# Fitting an antibody to a patch of arginines and exposed hydrocarbon

How do you cover a surface that is both charged and greasy? Our site, on a STAS-like domain-containing protein from Stenotrophomonas, posed that problem. An arginine-rich helix lay among exposed nonpolar side chains and a few acids, and a charge that loses its water generally needs a partner in return.

The target sequence: MGIQMTSPTSSDVFVVHDICPNTTTRPNGLVARRLLRSALRQPNAVTVDLQGVVLTPSFADEFLGVLLVELGEPAFRQAVKIVNVQGASRTLLQQVLARRAAHPFADVAAHNNLHAR

The starting antibody Fv: VH: DVQLQESGPSLVKPSQTLSLTCSVTGDSITRDYWSWIRKFPGNRLEYMGYVDYRGNTDYNPSLKSRISITRDTSKNQYYLDLNSVTTEDTATYYCANLDYGYWGQGTLVTVSA VL: DIVLTQSPATLSVTPGNSVSLSCRASQSEFNVVHWYQQKSHESPRLLIKYTKKRESGIPSRFSGSGSGTDFTLSINSVETEDFGMYFCQQIDPNFETFGGGTKLEIK

This is the structural model for those sequences.
């Protein structure tokens, strides 16, 4: 294992309330995930700011749960910092991420159903 | 360095199937979303569809009845098939990863008798 | 479905002058667009993400603004290298689309 040179910290902030005002549906979670992935092109971590956001299970899973699967859990933990999580959404988000870490490929058909709308 | 390269015929007859290949180097198509876009004469762009990291697809509704996007992960390639083409399908076709801003150089496909 | 209407279709400008390009969405569940530049015989080049964020290497004379359904790309002091096509884009699994484009040409 070689020594990895770290880039200087450059904190891009993905302010969810500003980018995605409706955080309740799985299709919106997919768009939010794709926009976040675009921000992750830099070698730096991106801070995901959930101030003023109330998450649903479907949105949280599509936005961040699926992203954890796409990146893999170690890379997700390094690249994505989540801040300002509102009350009950903290527990919801922890459960969504834990479920995907344990069972990454569950319910692939849900993506197709959302796209068919 | 990620590179995308389109390949396939430059001339297709009406009613036939237009088939293109996108060869990807420097990244794996088993991750992310991989798209086809076309540019018509007159410079209008049209999003056609994608195949994702699991092999799932989503298509522009206007093309849904005649489009197929598939992949071969062992070759790191993905494909466009557009059935029953007409002269209105004459365009420059691009493969792209829109989430990262990667585009191929484009290939002009002319549909004529 | 979302329709992105770009105006004007063609914009003639003398180098050194500033211009604004319009993109209007017929509806929006997301309040953001991306902007691309495409010069002759080249692939599209991403300029601006999330309405306002310039990509690395894009000159500061390019800026984006807008919200809701109305978005603007501004180019301060147009240079000769800026002539070409400009497209706005909205990404959505069921509504992913490009605008019709604005051609920026020398006056």
């Amino acid at each position: 294992m070689g020594i990895q040179m770290t880039s200087p910290t450059s904190s891009d902030v993905f302010v969810v309330h500003d980018i995605c005002p409706n955080t309740t549906t799985r299709p919106n979670g997919l768009v939010a995930r794709r926009l976040l992935r675009s921000a992750l092109r830099q070698p730096n971590a991106v801070t995901v700011d959930l101030q003023g956001v109330v998450l649903t299970p479907s949105f949280a899973d599509e936005f961040l749960g699926v992203l954890l699967v796409e990146l893999g859990e170690p890379a997700f933990r390094q690249a994505v910092k989540i801040v300002n999580v509102q009350g009950a959404s903290r527990t919801l988000l922890q459960q969504v991420l834990a479920r995907r870490a344990a069972h990454p490929f569950a319910d692939v058909a849900a993506h197709n159903n959302l796209h068919a709308r | 360095d990620v590179q995308l390269q389109e390949s396939g015929p430059s001339l297709v007859k009406p009613s036939q199937t237009l088939s293109l290949t996108c060869s990807v180097t420097g990244d794996s198509i088993t991750r992310d979303y991989w798209s086809w876009i076309r540019k018509f004469p007159g410079n209008r762009l049209e999003y056609m569809g994608y195949v994702d990291y699991r092999g799932n697809t989503d298509y522009n509704p206007s093309l849904k009845s005649r489009i197929s996007i598939t992949r071969d992960t062992s070759k790191n390639q993905y494909y466009l098939d557009l059935n029953s083409v007409t002269t209105e399908d004459t365009a420059t076709y691009y493969c792209a990863n829109l989430d990262y801003g990667y585009w191929g150089q484009g290939t002009l496909v002319t549909v004529s008798a | 479905d979302i329709v992105l209407t770009q105006s004007p279709a063609t914009l003639s400008v003398t180098p050194g002058n500033s211009v604004s390009l319009s993109c209007r969405a017929s509806q929006s569940e997301f309040n953001v667009v991306h902007w691309y530049q495409q010069k002759s015989h080249e692939s599209p080049r991403l300029l601006i993400k999330y309405t306002k964020k310039r990509e690395s290497g894009i000159p500061s004379r390019f800026s984006g603004s807008g919200s809701g359904t109305d978005f603007t790309l501004s180019i301060n002091s147009v240079e000769t290298e800026d002539f070409g096509m400009y497209f706005c884009q909205q990404i959505d699994p069921n509504f992913e689309t490009f605008g019709g484009g604005t051609k920026l040409e020398i006056k």

Every structure and outcome here was a computed prediction, with nothing measured at the bench. H: and L: mark the binder's heavy and light chains, and unprefixed residues belong to the target. Numbering runs sequentially along each chain, not by an antibody scheme. Each mutant was made from, and compared with, the best design so far, its parent.

## 1. L:F30V/L:V32M/L:K49Y

L:F30V/L:V32M/L:K49Y greatly weakened predicted binding. In the parent, L:Phe30 of CDR-L1 lay against Cys20, Asn28, Val31, Ala32 and Leu35, L:Val32 met Ile19, and framework L:Lys49 hydrogen-bonded to Ser38. The mutant could not be placed reliably. Shrinking the ring may have uncovered a nonpolar patch, but we could not single out a mutation.

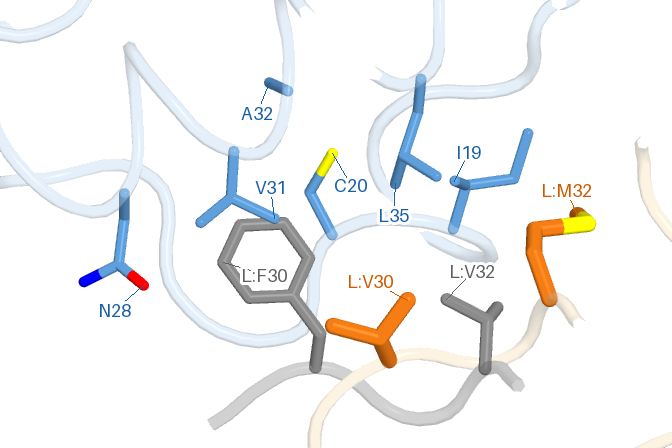
L:F30V and L:V32M near Ile19, Val31 and Leu35, with old side chains gray, new ones orange and target residues blue. The close-ups each come from a single predicted structure, whose polar contacts are dashed; the text goes by what most predictions agree on, which may be fewer bonds.

## 2. H:Y33H/H:Y100Q/L:E96Q

The H:Y33H/H:Y100Q/L:E96Q mutant was predicted to bind worse than its parent. H:Tyr33 of CDR-H1 had hydrogen-bonded to Arg33 and Glu70, H:Tyr100 of CDR-H3 had rested on Arg37 and Arg41, and L:Glu96 of CDR-L3 had formed a salt bridge with Arg34. The new arrangement was uncertain, though removing a countercharge beside so many arginines was one plausible cost.

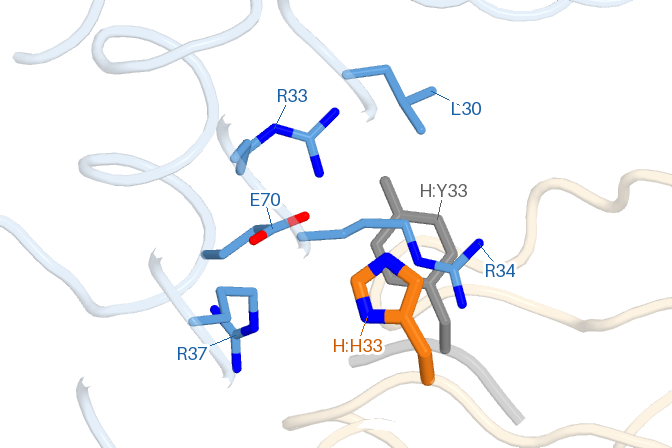
H:Y33H laid onto the parent's pose, near Arg33, Arg34 and Glu70.

## 3. H:Y100R/L:N31R

Following H:Y100R/L:N31R, the modelled complex was more stable. The local contacts hardly explained it: H:Arg100 lay against Arg41, positive beside positive, and L:Arg31 only grazed Ile19 and Pro21, where the asparagine had rested on Pro21. But the binder had shifted, bringing H:Tyr53 against Arg37 and H:Arg54 into a salt bridge with Glu70, which may have supplied the gain. We carried both mutations forward.

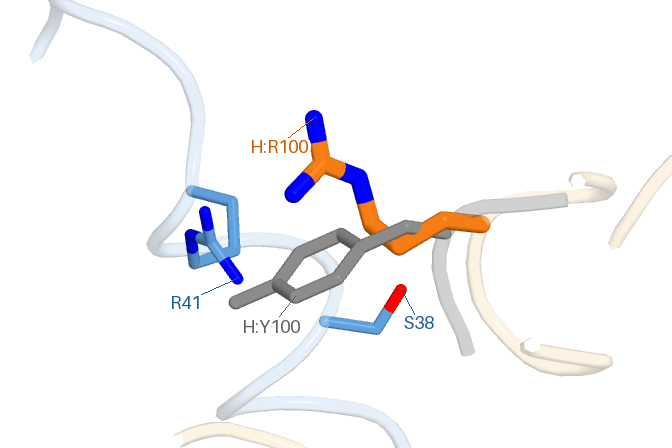
H:Y100R near Ser38 and Arg41, with the old binder laid onto the new pose.

## 4. H:Y50T/H:Y53F/L:F95L

With H:Y50T/H:Y53F/L:F95L, the binder was expected to grip less well. Without its hydroxyl, position 53 in CDR-H2 lost a hydrogen bond to Glu70 and moved from Arg37 toward Val66. The other two positions had little or no target contact. The pose shifted, restoring a salt bridge from H:Asp32 to Arg37 but costing the H:Arg54 bridge and light-chain packing against Ile19, so the cause may have been spread out.

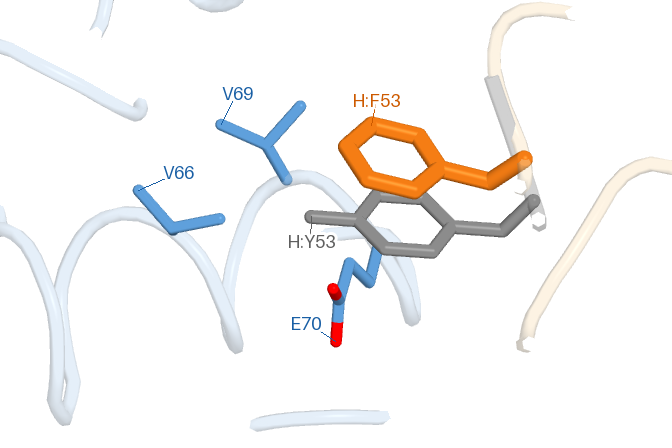
H:Y53F near Val66, Val69 and Glu70, with the old binder laid onto the new pose.

## 5. H:R54N/L:P93Y

Carrying H:R54N/L:P93Y, the modelled complex appeared far less stable than the parent's. H:Arg54 of CDR-H2 had paired with Glu70 and hydrogen-bonded to His111, while L:Pro93 of CDR-L3 had nestled against Pro27 and Val31. No dependable pose emerged. Tyrosine might have been too bulky for the proline's place, but either mutation could have been responsible.

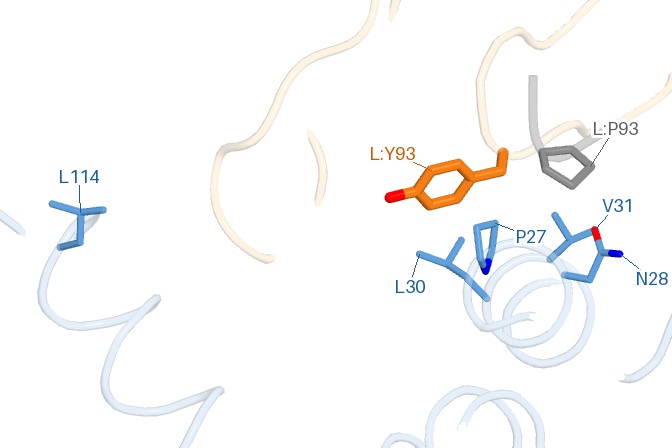
L:P93Y near Pro27, Leu30 and Val31.

## 6. H:Y33D/L:P93Q

H:Y33D/L:P93Q sharply weakened predicted binding, and left the pose unresolved. H:Tyr33 had lain against Arg34, and although aspartate offered an opposite charge, it offered no broad ring. Glutamine put a flexible, polar side chain where L:Pro93 had met Pro27 and Val31. Both mutations gave up hydrocarbon surface, a possible shared cost.

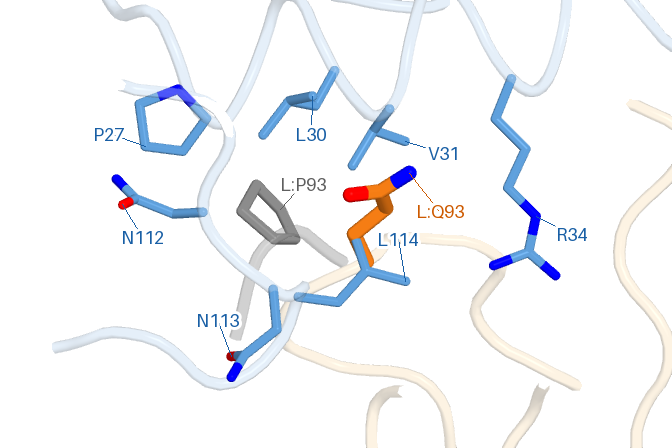
L:P93Q laid onto the parent's pose, near Pro27, Val31 and Arg34.

## 7. L:D92Y/L:N94F

For L:D92Y/L:N94F, predicted binding was judged about equivalent to the parent's. In CDR-L3, L:Phe94 reached Leu30, a contact the asparagine had lacked, while L:Tyr92 lost the aspartate's faint touch on Val31. The binder shifted, giving up the H:Arg54 salt bridge, L:Phe30's contact with Ile19 and a bond from L:Lys49 to Ser38. Gains and losses perhaps cancelled, and we kept the parent.

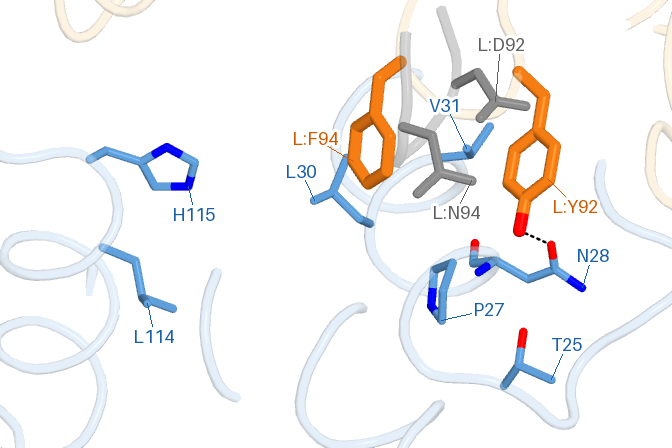
L:D92Y and L:N94F near Pro27, Leu30 and Val31.

## 8. H:Y53P

Following H:Y53P alone, the complex was computed to be more stable. Proline still rested against Glu70, but gave up the tyrosine's hydrogen bond to it and the contact with Arg37. As the pose shifted, H:Arg31 of CDR-H1 gained hydrogen bonds with Arg37 and the Leu71 backbone, though the H:Arg54 salt bridge went. A compact, rigid residue may have let the neighboring loop settle closer. This mutant became the parent.

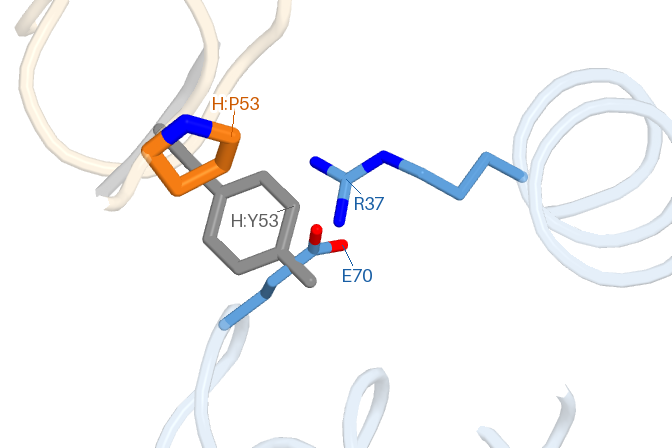
H:Y53P near Arg37 and Glu70, with the old binder laid onto the new pose.

## 9. H:Y33M/L:E55V

With H:Y33M/L:E55V, the predicted grip was much worse. By now H:Tyr33 hydrogen-bonded to Arg33 and Glu70 while lying against Arg34, Arg37 and Glu70. Methionine kept only the Arg34 contact. Valine in CDR-L2 removed L:Glu55's salt bridge to Arg41, and in the shifted pose H:Asp99 lost its bridge to Arg37. Leaving these charges without partners was probably costly.

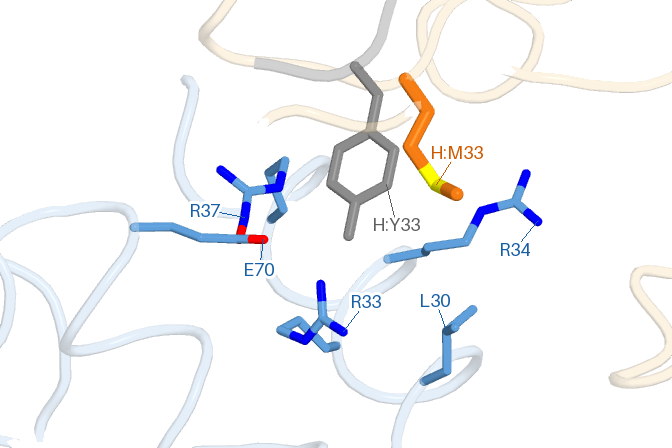
H:Y33M near Arg33, Arg34, Arg37 and Glu70.

## 10. H:R54F/L:E29D

Carrying H:R54F/L:E29D, the complex appeared more stable in the model. H:Arg54 had been left touching only Val108, whereas phenylalanine settled among Val66, Val69, Glu70 and Phe105, a largely nonpolar patch suited to a ring. Position 29 in CDR-L1 stayed marginal, while L:Tyr50 gained contact with Phe14 and Ile19. The phenylalanine seemed the likelier contributor, but it was not tested alone. Both mutations were kept.

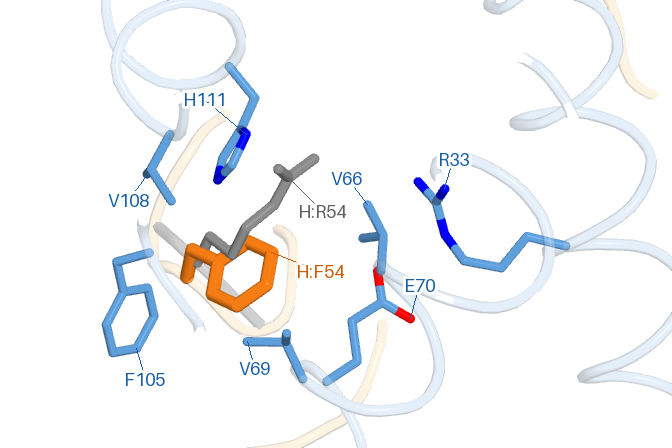
H:R54F near Val66, Val69, Glu70 and Phe105.

## 11. H:D99G/L:F30V

H:D99G/L:F30V greatly weakened predicted binding. H:Asp99 of CDR-H3 had bridged both Arg34 and Arg37, with its backbone bonded to Ser38. Glycine merely brushed Ser38 and Arg41. L:Val30 lost the phenylalanine's contact with Val31, and the pose moved. Losing a central countercharge was a likely cost, although L:F30V had also featured in the first mutant's steep decline.

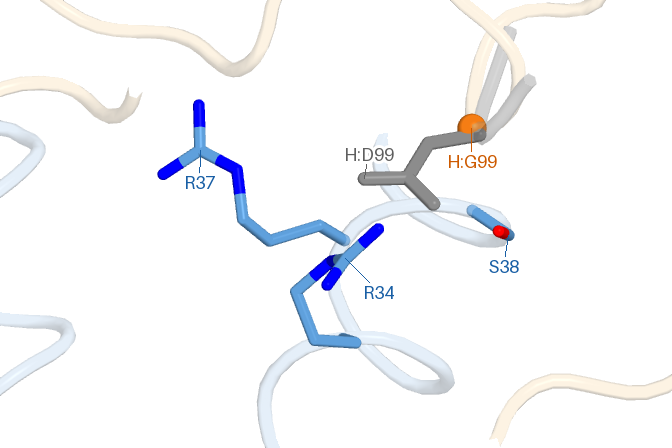
H:D99G near Arg34, Arg37 and Ser38.

## 12. H:R31Y/L:Y50W

The H:R31Y/L:Y50W mutant was predicted to bind worse. H:Tyr31 kept the backbone bond to Arg37 but lost the arginine's bonds to the Glu70 and Leu71 backbones. In CDR-L2, L:Trp50 still covered Phe14, Ile19, Leu35 and Ala39, and added contacts with Asp12 and Ser38, but dropped the tyrosine's bond to the Ala39 backbone. The extra surface apparently did not repay the lost hydrogen bonds.

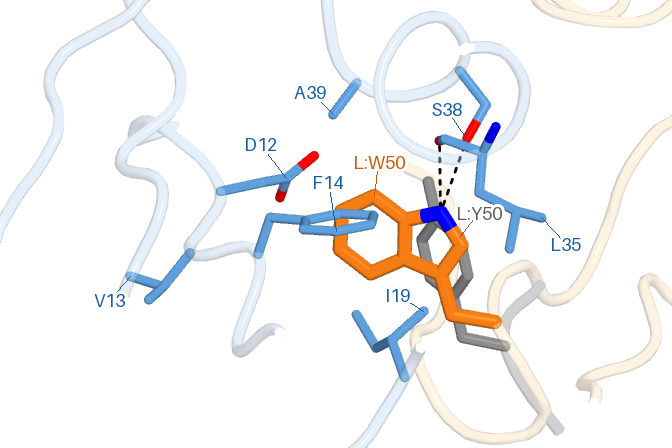
L:Y50W near Phe14, Ile19, Leu35 and Ala39.

## 13. H:Y33W

Following H:Y33W, the modelled complex was far less stable. Tryptophan lay against Leu30 and Arg34, losing the tyrosine's hydrogen bonds to Arg33 and Glu70 and its contact with Arg37. This single mutation showed that an aromatic ring was not enough. Together with the histidine, aspartate and methionine mutants, it suggested that tyrosine's particular shape and hydroxyl mattered.

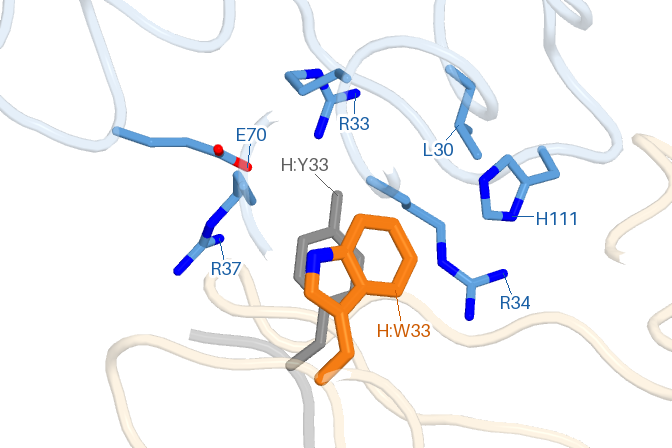
H:Y33W near Leu30, Arg33, Arg34 and Glu70.

## 14. H:R31F/H:F54Y/L:K49N

With H:R31F/H:F54Y/L:K49N, the binder was expected to grip far less well. H:Phe31 lost the arginine's hydrogen bonds, and H:Tyr54 left the Val66, Val69 and Phe105 patch for Val108 and His111, perhaps because a hydroxyl suited that patch poorly. L:Asn49 still bonded to Ser38. With H:Tyr33 and H:Pro53 also losing their packing against Glu70, the damage seemed concentrated on the heavy chain.

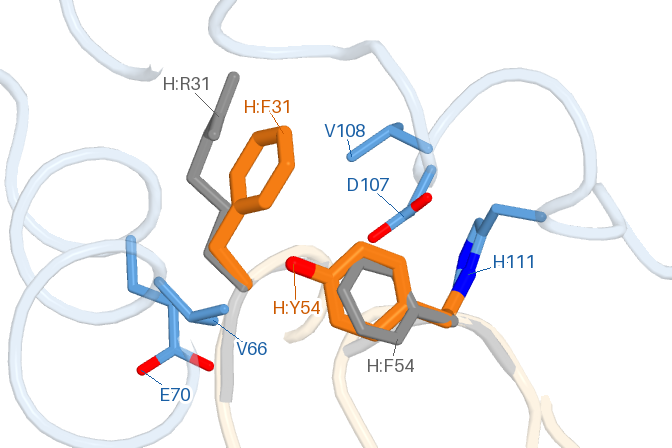
H:F54Y and H:R31F near Val66, Glu70, Val108 and His111, with the old binder laid onto the new pose.

## 15. H:D32N/H:G101D/L:F95G

Carrying H:D32N/H:G101D/L:F95G, the modelled complex appeared more stable than the parent's. H:Asn32 of CDR-H1 gave up the aspartate's salt bridge and only skimmed Arg37, while neither H:101 nor L:95 held the target before or after. Elsewhere, L:Arg31 gained a hydrogen bond to the His17 backbone. These contacts did not really explain the improvement. All three mutations were kept.

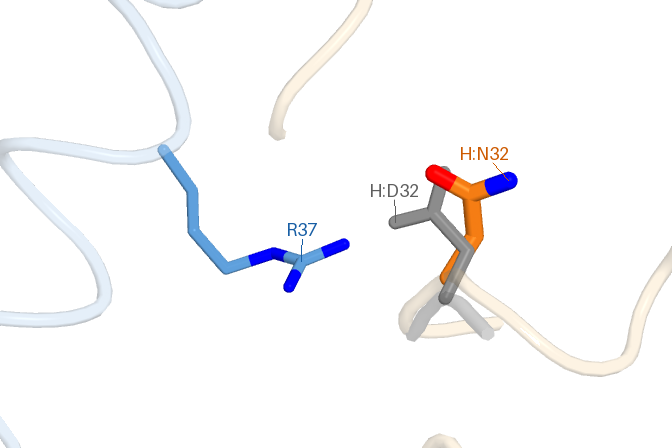
H:D32N near Arg37.

## What the target asked for

The best design was mutant 15, with a confidently modelled interface and predicted binding far better than the start's. It carried H:D32N/H:Y53P/H:R54F/H:Y100R/H:G101D and L:E29D/L:N31R/L:F95G.

Its sequence: VH: DVQLQESGPSLVKPSQTLSLTCSVTGDSITRNYWSWIRKFPGNRLEYMGYVDPFGNTDYNPSLKSRISITRDTSKNQYYLDLNSVTTEDTATYYCANLDRDYWGQGTLVTVSA VL: DIVLTQSPATLSVTPGNSVSLSCRASQSDFRVVHWYQQKSHESPRLLIKYTKKRESGIPSRFSGSGSGTDFTLSINSVETEDFGMYFCQQIDPNGETFGGGTKLEIK

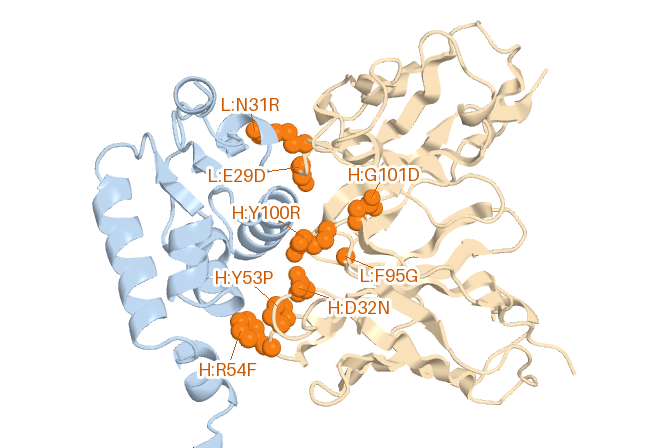
The final complex, with the target pale blue, the binder pale orange and side chains that differ from the start as orange spheres.

At the charged center, the predictions favored tyrosine at H:33, bonding to Arg33 and Glu70, with acids at H:99 for Arg34 and Arg37 and at L:96 for Arg34. Beside that, they favored a compact proline at H:53, phenylalanine at H:54 against Val69 and Phe105, and arginine over an aromatic at H:31.

On the light chain, they favored nonpolar cover from L:Phe30 and L:Pro93 around Val31, and from L:Val32 and L:Tyr50 over Ile19 and Leu35. L:Arg31, L:Lys49 and L:Tyr50 added hydrogen bonds to the target's backbone, and L:Lys53 paired with Asp12.

The clearest thing to avoid was replacing H:Tyr33. More tentatively, because the mutations came in groups, the predictions argued against removing the acids at H:99, L:55 or L:96, shrinking L:Phe30, replacing L:Pro93 or adding a hydroxyl at H:54. Yet the salt bridge from H:32 was dispensable: the predictions favored a well-placed ring and a few well-placed charges over simply adding bulk or pairing every acid with an arginine.